# An antibody Fv against a DUF2087 domain

An aspartate sits at the end of a helix in the target, a DUF2087 domain-containing protein from Dermacoccaceae. The site around it also includes a second helical stretch, where proline and small nonpolar residues lie among basic side chains.

Target sequence (possibly one domain of the protein): MTTPLERIVRREPRLATFVHDGRLTRIPRRPAVAAKLYAATAAELTPEVTMSETEINNLLRPIWSDVSTLRRALVDHGHLRRSADGSRYERSDSTGG

Starting Fv: VH: EVQLLESGGDLIQPGGSLRLSCAASGVTVSDYFMSWVRQAPGKGLEWVSIIYRNGRTYYADSVKGRFTISRDNSKNTLYLQMHSLRAEDTAVYYCARVNIDFTMDVWGKGTTVTVSS VL: DIVMTQSPSFLSASVGDRVTITCRASQGILDFLAWYQQKPGKAPKLLIQAANKLQSGVPSRFSGSGSGTEFTLTISSLQPEDFATYYCQQYDRYPFTFGQGTKVEIK

Computed backbone of the complex, before any changes:
Amino acid sequence: MTTPLERIVRREPRLATFVHDGRLTRIPRRPAVAAKLYAATAAELTPEVTMSETEINNLLRPIWSDVSTLRRALVDHGHLRRSADGSRYERSDSTGG
Amino acid sequence: EVQLLESGGDLIQPGGSLRLSCAASGVTVSDYFMSWVRQAPGKGLEWVSIIYRNGRTYYADSVKGRFTISRDNSKNTLYLQMHSLRAEDTAVYYCARVNIDFTMDVWGKGTTVTVSS
Amino acid sequence: DIVMTQSPSFLSASVGDRVTITCRASQGILDFLAWYQQKPGKAPKLLIQAANKLQSGVPSRFSGSGSGTEFTLTISSLQPEDFATYYCQQYDRYPFTFGQGTKVEIK
């Protein structure tokens, strides 16, 4: 059974250098590499499903232990939309550039 | 149709201040990372600054501490506030939309800043 | 800073010619390389991202190749509207940097 991180690296092989012992060792500091991580992570999310913050955190935790940093980066890079009150999240399809 | 339109370029003396504007239509600036790029007369392109959707900013070393990128989401407008202008800041200034892949896929027409005594 | 060096700085070619422009990065940038076209008096236009991925609406006579430090833009059959200056740009790390440009003139 493939893990989310294994599928992410399959989508973006250049992320392999940040994976050691099946774990992501850091968020890449190079902006374009980090953007590839975020896009590949977002591809693991089910489109058109509304999620609570707890639900999105549980989906992200196998990828990166600082889930709030990863979740916020996905919002910032346009892969997640967040409701005005912060209670609901949904994957964004290709609109946030 | 997405359009970016810069304004505010002027002739100014060294040490002066100037604010450039980039009005957007057909696109919401808060949905994208946005960038400024400049081009001195007869010269190549020079990246100046980028602003992230969350407000995080980065600058070229040549402008750090003197230039500030910002935006006003209610006016759908990107800004470049310039202080302590020097002759080498003379250029056409372009605003650009940065796509999800970190490349600049929409550019404005440019506004000209001339810094001379 | 990553220095991007283009060659040639200037070239003159006939309509129908195959034109090749090279771009060299002072450090490895993987495939995080874009090519822009700029015509006189106009803003730059993105042609290629990720070293070899053509933007929508860009004619198929344009192609890009390379990775690491060496990159190439090729125009397979030069057309009159391709008279322009071409810039490579790395976006691997800040500050983003452009090559000095290659001006292409039609004989």

The structures here are computed rather than measured, and every verdict on binding is a prediction drawn from a modeled interface. Numbering is sequential along each chain. H: and L: mark the antibody's heavy and light chains, and residues without a prefix belong to the target. Each design is built on and compared with the baseline, the best design so far, which begins as the starting Fv.

## CDR-H3 and its surroundings

H:I100S + L:D31N underperforms in silico. In the baseline, H:Ile100 of CDR-H3 rests against His79 and Gly97, and L:Asp31 of CDR-L1 forms a salt bridge with Arg14. Serine offers less packing surface and asparagine has no charge, so either could be responsible. The design yields no reliable pose that might separate them.

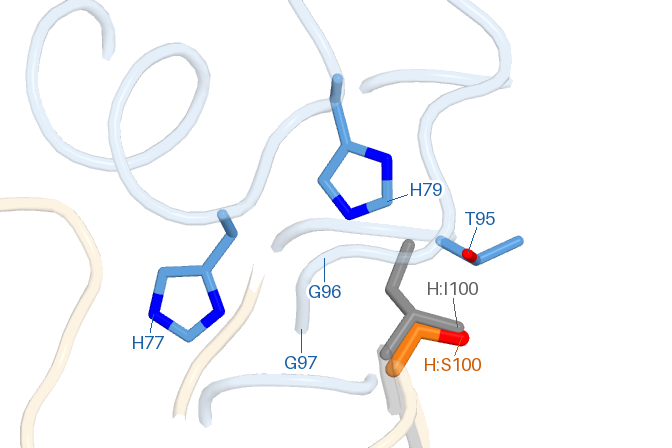
H:I100S near His79, Thr95 and Gly97, with the old side chain in gray, the new one in orange and target residues in blue. Dashes in these pictures mark polar contacts in a single prediction; the discussion ignores those that don't recur across predictions.

H:F102N is a far poorer predicted binder. H:Phe102, in CDR-H3, touches Pro31, Ala35 and His77, spanning both helical parts of the site. The asparagine design cannot be placed with confidence, but a small polar amide is plausibly a poor match for this largely nonpolar patch.

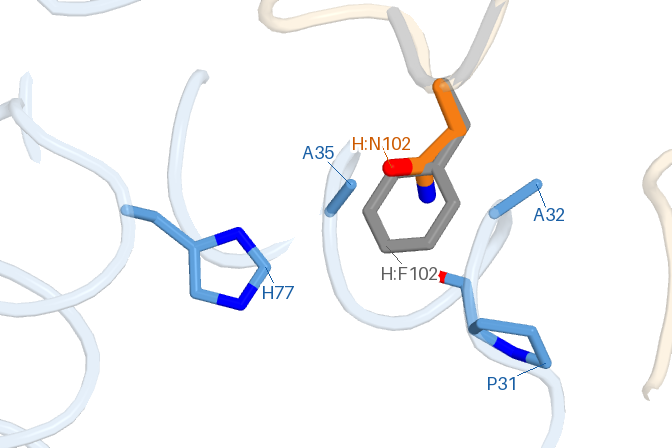
H:F102N laid onto the baseline pose, with Pro31, Ala32, Ala35 and His77.

The predicted effect of H:F102T is also strongly negative, again with an uncertain pose. Threonine has a methyl group, but it is short and branches close to the backbone. It probably cannot cover the surface that the phenyl ring does.

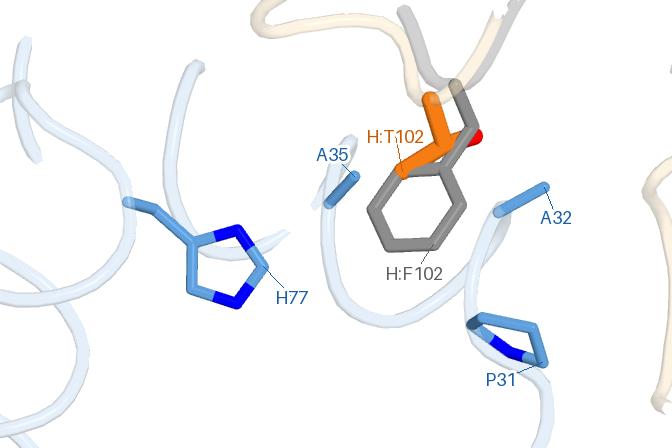
H:F102T beside Pro31, Ala32, Ala35 and His77.

## The heavy chain around Asp76 and His77

H:F33W underperforms badly in silico. H:Phe33 of CDR-H1 lies against Asp76 and His77, and the tryptophan design has no dependable binding geometry. Since both residues are aromatic, the likely problem is the size or shape of the indole.

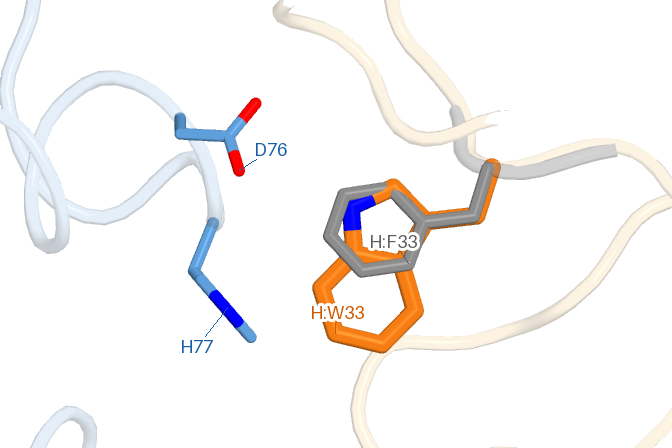
H:F33W overlaid on the baseline pose, next to Asp76 and His77.

With H:R53H, the predicted effect is sharply negative. H:Arg53 of CDR-H2 hydrogen-bonds to the backbone of Val75 and Asp76, packs against Asp76 and bonds to it through its own backbone too. A long, positive side chain suits the carbonyls exposed at a helix end. Histidine, shorter and mostly neutral, may fail to reach them, though no trustworthy pose shows this.

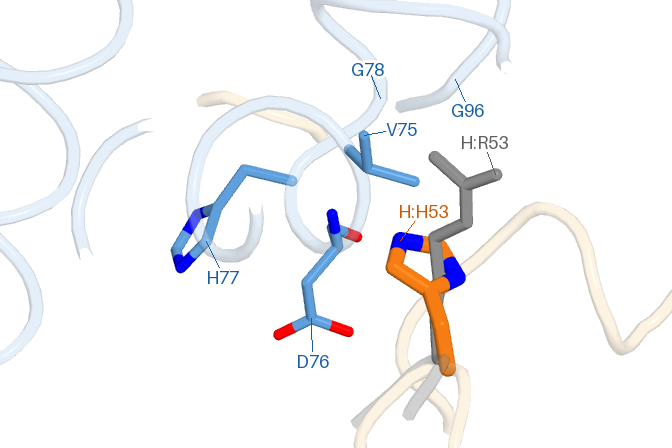
H:R53H overlaid on the baseline pose, with Val75, Asp76, His77 and Gly78.

H:I100T + H:F102L outperforms the baseline in silico. H:Thr100 keeps the contact with His79 and trades Gly97 for Thr95. H:Leu102 retains Pro31 and Ala35 while giving up His77. In CDR-H2, H:Tyr52 comes to rest on Asp76, and H:Arg53 loses its bond to that residue's backbone. Leucine seems to supply the nonpolar reach that asparagine and threonine lack at H:102, although the gain cannot be assigned to either replacement alone. Both enter the baseline.

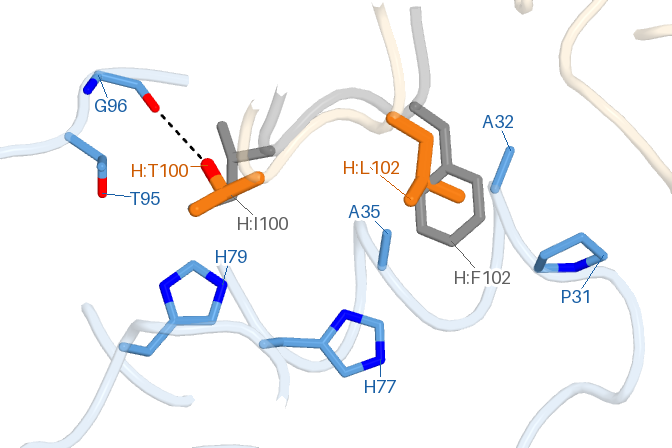
H:I100T + H:F102L, with Pro31, Ala35, His77, His79 and Thr95.

## Aromatic contacts along the two helical stretches

H:F33W + L:F32L gives a much poorer predicted binder, with no reliable pose. Besides enlarging the ring against Asp76 and His77, it removes L:Phe32 of CDR-L1, which touches Arg14, Ala32, Val33 and Lys36. The tryptophan is harmful alone in the starting Fv, so this pair reveals little about the leucine.

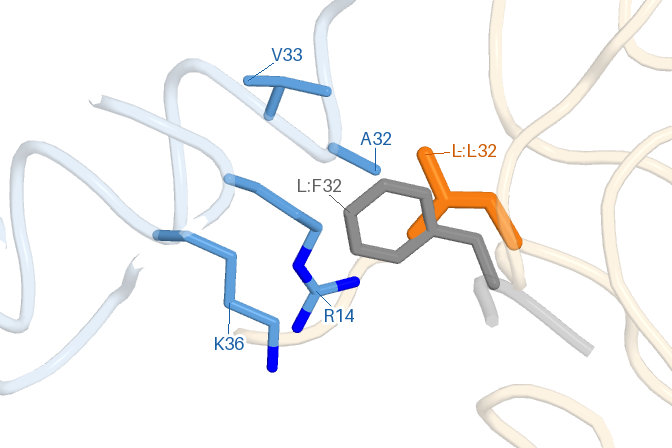
L:F32L beside Arg14, Ala32, Val33 and Lys36.

L:Y91W underperforms by a wide margin in silico. Like the tyrosine before it, this CDR-L3 tryptophan packs against Ala32, and neighboring L:Asp92 even gains a backbone-to-backbone hydrogen bond with that alanine. However, H:Leu102 loses Ala35. The larger ring may disturb the fit of CDR-H3, though the contacts hardly account for so large a drop.

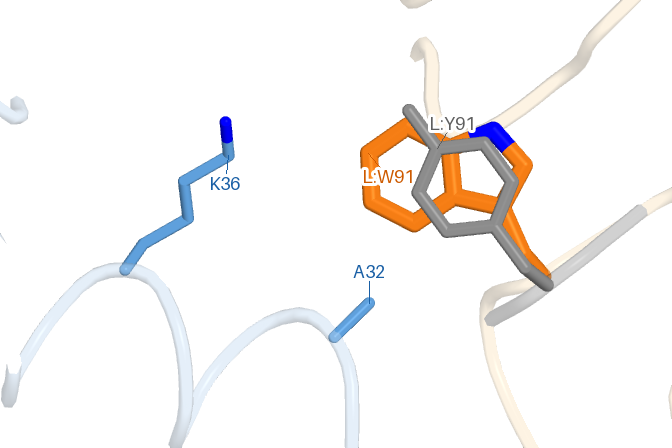
L:Y91W with Ala32 and Lys36.

For H:L102Y + L:D92Y, the predicted effect is strongly negative. The baseline has H:Leu102 on Pro31 and Ala35, and a salt bridge from L:Asp92 to Arg30. The new design has no credible pose. Phenylalanine is accommodated at H:102, so any trouble there may come from tyrosine's hydroxyl, but the added bulk at L:92 could equally be the cause.

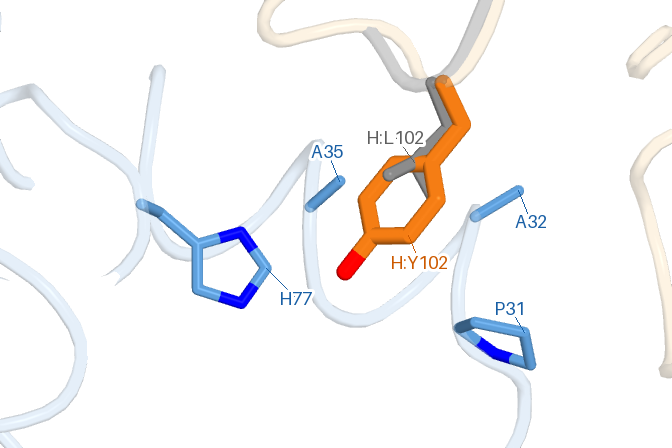
H:L102Y laid onto the baseline pose, with Pro31, Ala32, Ala35 and His77.

## CDR-H2 and the other contact loops

H:N54I + H:D101T is a poorer predicted binder. At H:54 in CDR-H2, isoleucine preserves the packing and backbone hydrogen bond to Asp76 but cannot make asparagine's side-chain bond. In CDR-H3, threonine gives up the salt bridge from H:Asp101 to Lys36 and finds no steady partner. L:Phe32 also loses Arg14. Two charged target residues each lose a polar interaction, and either loss could explain the result.

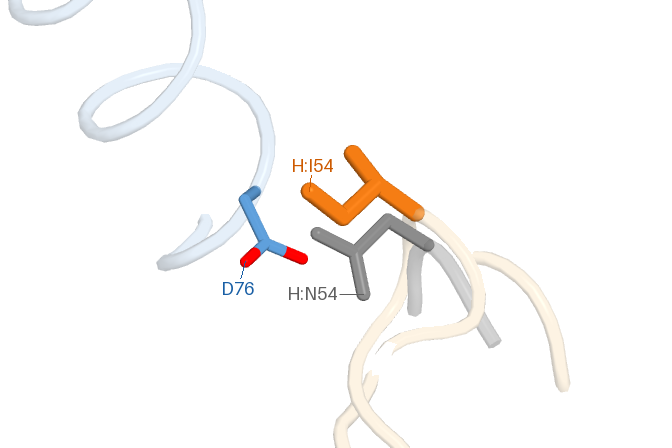
H:N54I next to Asp76.

H:Y52L + L:Y94P falls far below the baseline in silico and cannot be positioned reliably. It removes the ring of H:Tyr52 from Asp76 and that of L:Tyr94, in CDR-L3, from Pro31. Aromatic faces pack well against proline, and a new proline may also reshape CDR-L3. The two replacements' shares are unknown.

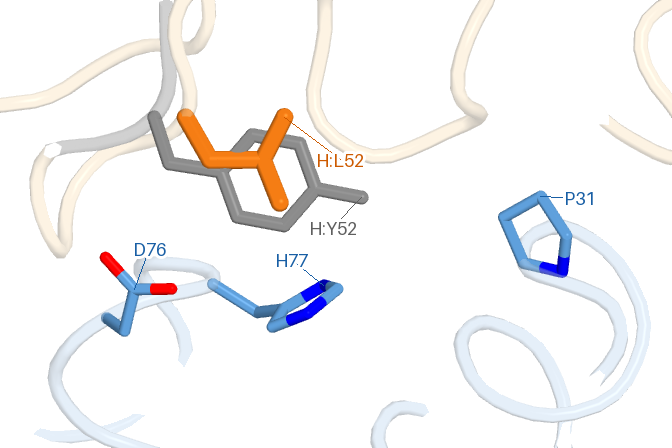
H:Y52L overlaid on the baseline pose, with Pro31, Asp76 and His77.

The predicted effect of H:V29L + H:T100D is heavily negative, with no dependable pose. H:Val29 of CDR-H1 has no steady target contact, so leucine would presumably act through the loop's shape. Aspartate introduces a charge where H:Thr100 packs against His79 and Thr95, which could be costly if it is partly buried. Neither explanation is tested separately.

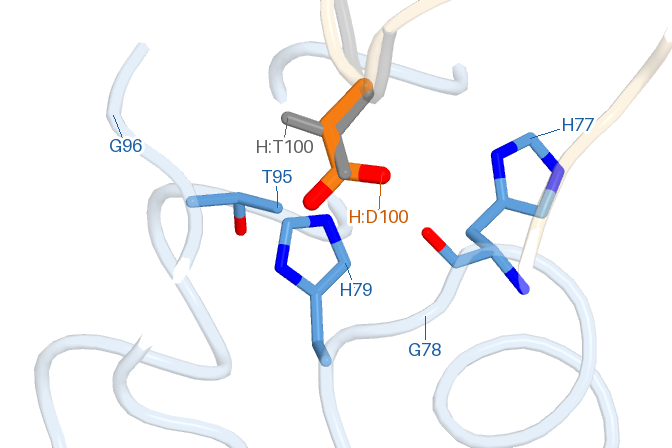
H:T100D laid onto the baseline pose, near His77, His79 and Thr95.

## The light chain around Arg14 and Arg30

L:F32L by itself is a far poorer predicted binder. The phenyl ring can cover Ala32 and Val33 while lying along the side chains of Arg14 and Lys36. With leucine the pose becomes uncertain, suggesting that hydrophobicity alone is insufficient and that the broad, flat ring matters.

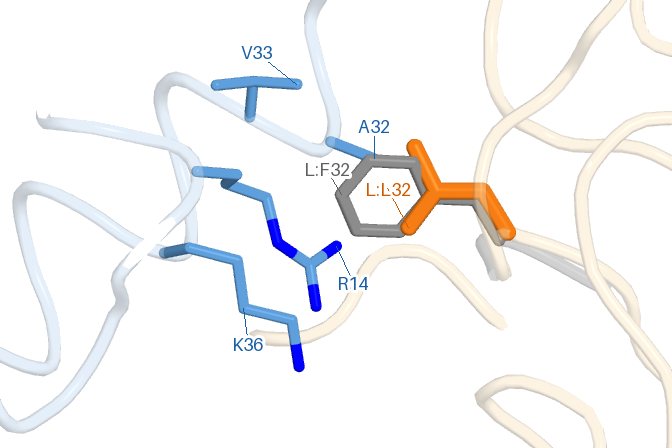
L:F32L among Arg14, Ala32, Val33 and Lys36.

H:D101Y + L:L30F underperforms in silico. In CDR-L1, L:Leu30 only grazes Arg30 and Val33, whereas phenylalanine packs against Arg14 and Arg30. Meanwhile H:Tyr101 just brushes Lys36, where aspartate makes a salt bridge. The added packing may not repay the lost charge pair. This agrees with the design containing H:D101T, although neither isolates that position.

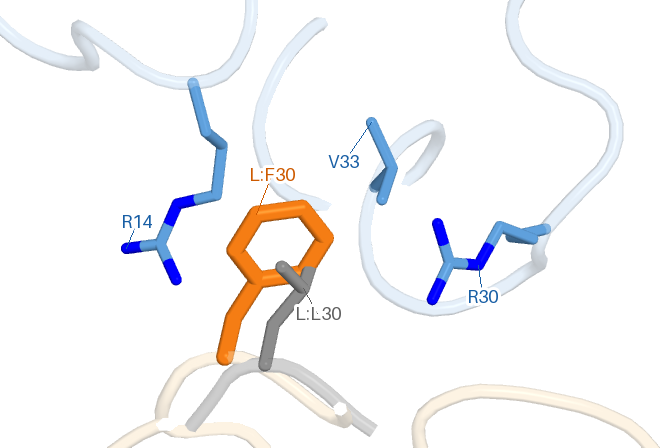
L:L30F with Arg14, Arg30 and Val33.

L:D92V is a better predicted binder. The CDR-L3 salt bridge to Arg30 disappears, but valine packs against that arginine and the backbone at L:92 hydrogen-bonds to the backbone of Ala32. An exposed salt bridge can be worth little once the cost of shedding water is paid, and a compact nonpolar residue may let the loop settle more closely. The valine is carried forward.

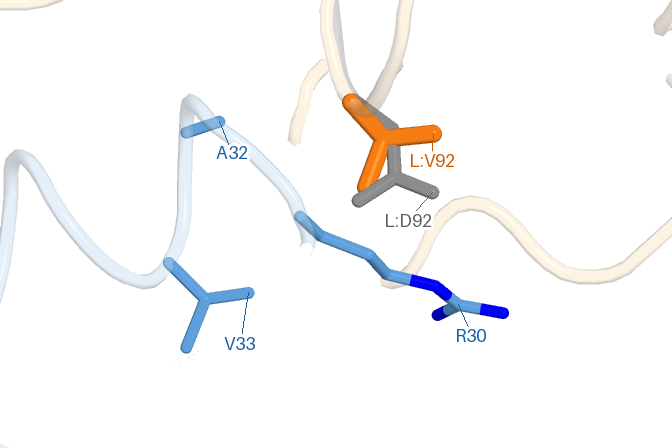
L:D92V beside Arg30, Ala32 and Val33.

H:N54S + L:R93D has a positive predicted effect. Serine keeps all of asparagine's kinds of contact with Asp76, including the side-chain hydrogen bond. In CDR-L3, L:Arg93 barely reaches Pro31, while aspartate packs against both Arg30 and Pro31. L:Gln27 gains a hydrogen bond to Arg30 and H:Leu102 adds Ala32, as H:Arg53 loses its bond to Val75 and L:Tyr91 leaves Ala32. Reversing a positive charge near Arg30 is a plausible benefit, though no salt bridge appears and serine may contribute too. The pair joins the baseline.

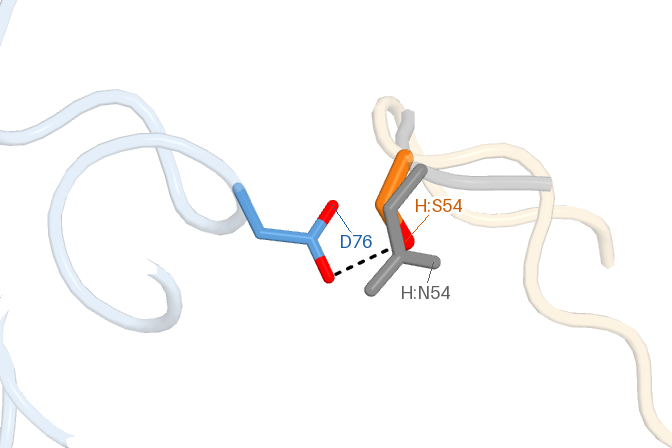
H:N54S next to Asp76.

## The heavy chain between Pro31 and Asp76

H:Y52H + H:L102V underperforms severely in silico. Histidine keeps tyrosine's packing against Asp76 and adds a hydrogen bond. L:Asp93 gains a salt bridge to Arg30 and L:Tyr91 regains Ala32, while L:Phe32 loses Arg14. Valine, however, only skims Ala35, where leucine covers Pro31, Ala32 and Ala35. That lost packing is the likelier cause, given the result for similarly shaped threonine at H:102, but the histidine is not ruled out.

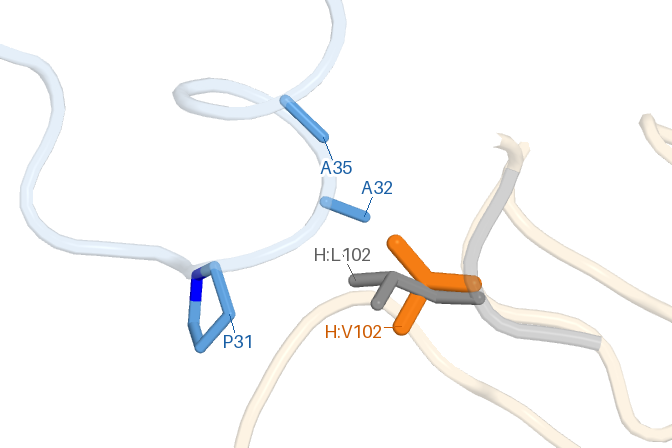
H:L102V with Pro31, Ala32 and Ala35.

H:L102W makes a much poorer predicted binder. Tryptophan keeps Ala32 and Ala35 but loses Pro31. H:Phe33 and H:Tyr52 both stop packing against Asp76, and H:Arg53 loses the bond from its own backbone to that residue. H:Tyr52 shifts to His77 and H:Ser54 gains a bond to the Asp76 backbone. The indole appears too large, displacing the heavy-chain loops around the helix end.

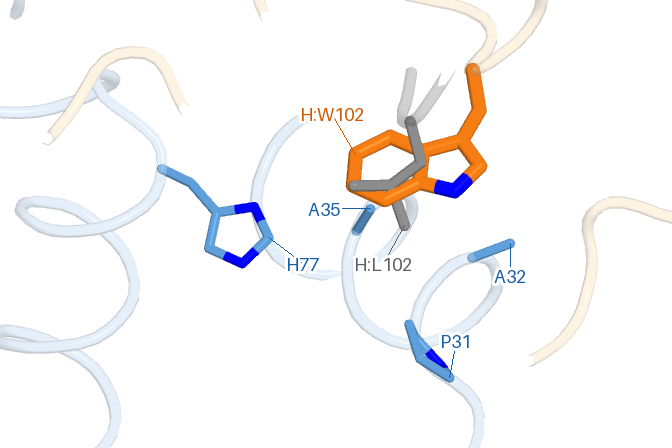
H:L102W among Pro31, Ala32, Ala35 and His77.

## What the target wants from a binder

The best design carries H:N54S + H:I100T + H:F102L + L:D92V + L:R93D. It is a far better predicted binder than the starting Fv, and its interface is modeled with confidence.

Best Fv: VH: EVQLLESGGDLIQPGGSLRLSCAASGVTVSDYFMSWVRQAPGKGLEWVSIIYRSGRTYYADSVKGRFTISRDNSKNTLYLQMHSLRAEDTAVYYCARVNTDLTMDVWGKGTTVTVSS VL: DIVMTQSPSFLSASVGDRVTITCRASQGILDFLAWYQQKPGKAPKLLIQAANKLQSGVPSRFSGSGSGTEFTLTISSLQPEDFATYYCQQYVDYPFTFGQGTKVEIK

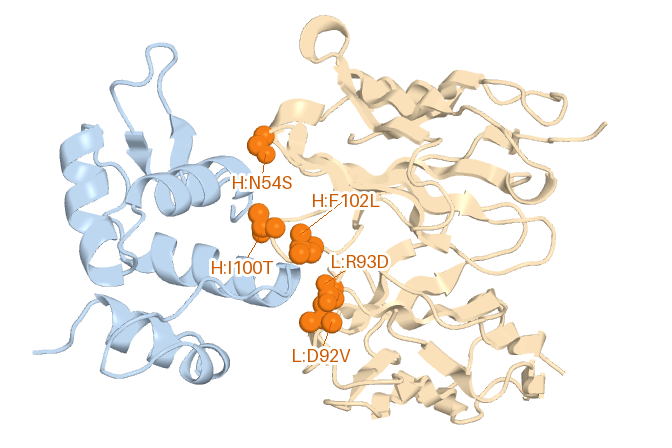
The whole final complex, with the target in pale blue, the binder in pale orange and side chains that differ from the start as orange spheres.

The predictions favor closely fitted nonpolar packing on the stretch from Pro31 to Ala35. H:102 suits leucine or phenylalanine, while small polar residues and tryptophan fare poorly. L:32 needs its aromatic ring, and L:91 prefers tyrosine to tryptophan. L:Tyr94 also covers Pro31, though its value is not isolated.

Around Asp76, the modeled interface favors phenylalanine at H:33 and arginine at H:53, supported by H:Tyr52 and a small hydrogen-bond donor such as serine at H:54.

The basic residues call for different treatment. The best design keeps H:Asp101 paired with Lys36 and L:Asp31 with Arg14, and designs that remove either aspartate do worse in silico, always alongside another replacement. Near Arg30, the predictions favor compact valine at L:92 and, less certainly, aspartate over arginine at L:93. Above all, they argue against oversized rings in the packed center and against shortening the side chains that fill it too far, even when new polar contacts appear elsewhere.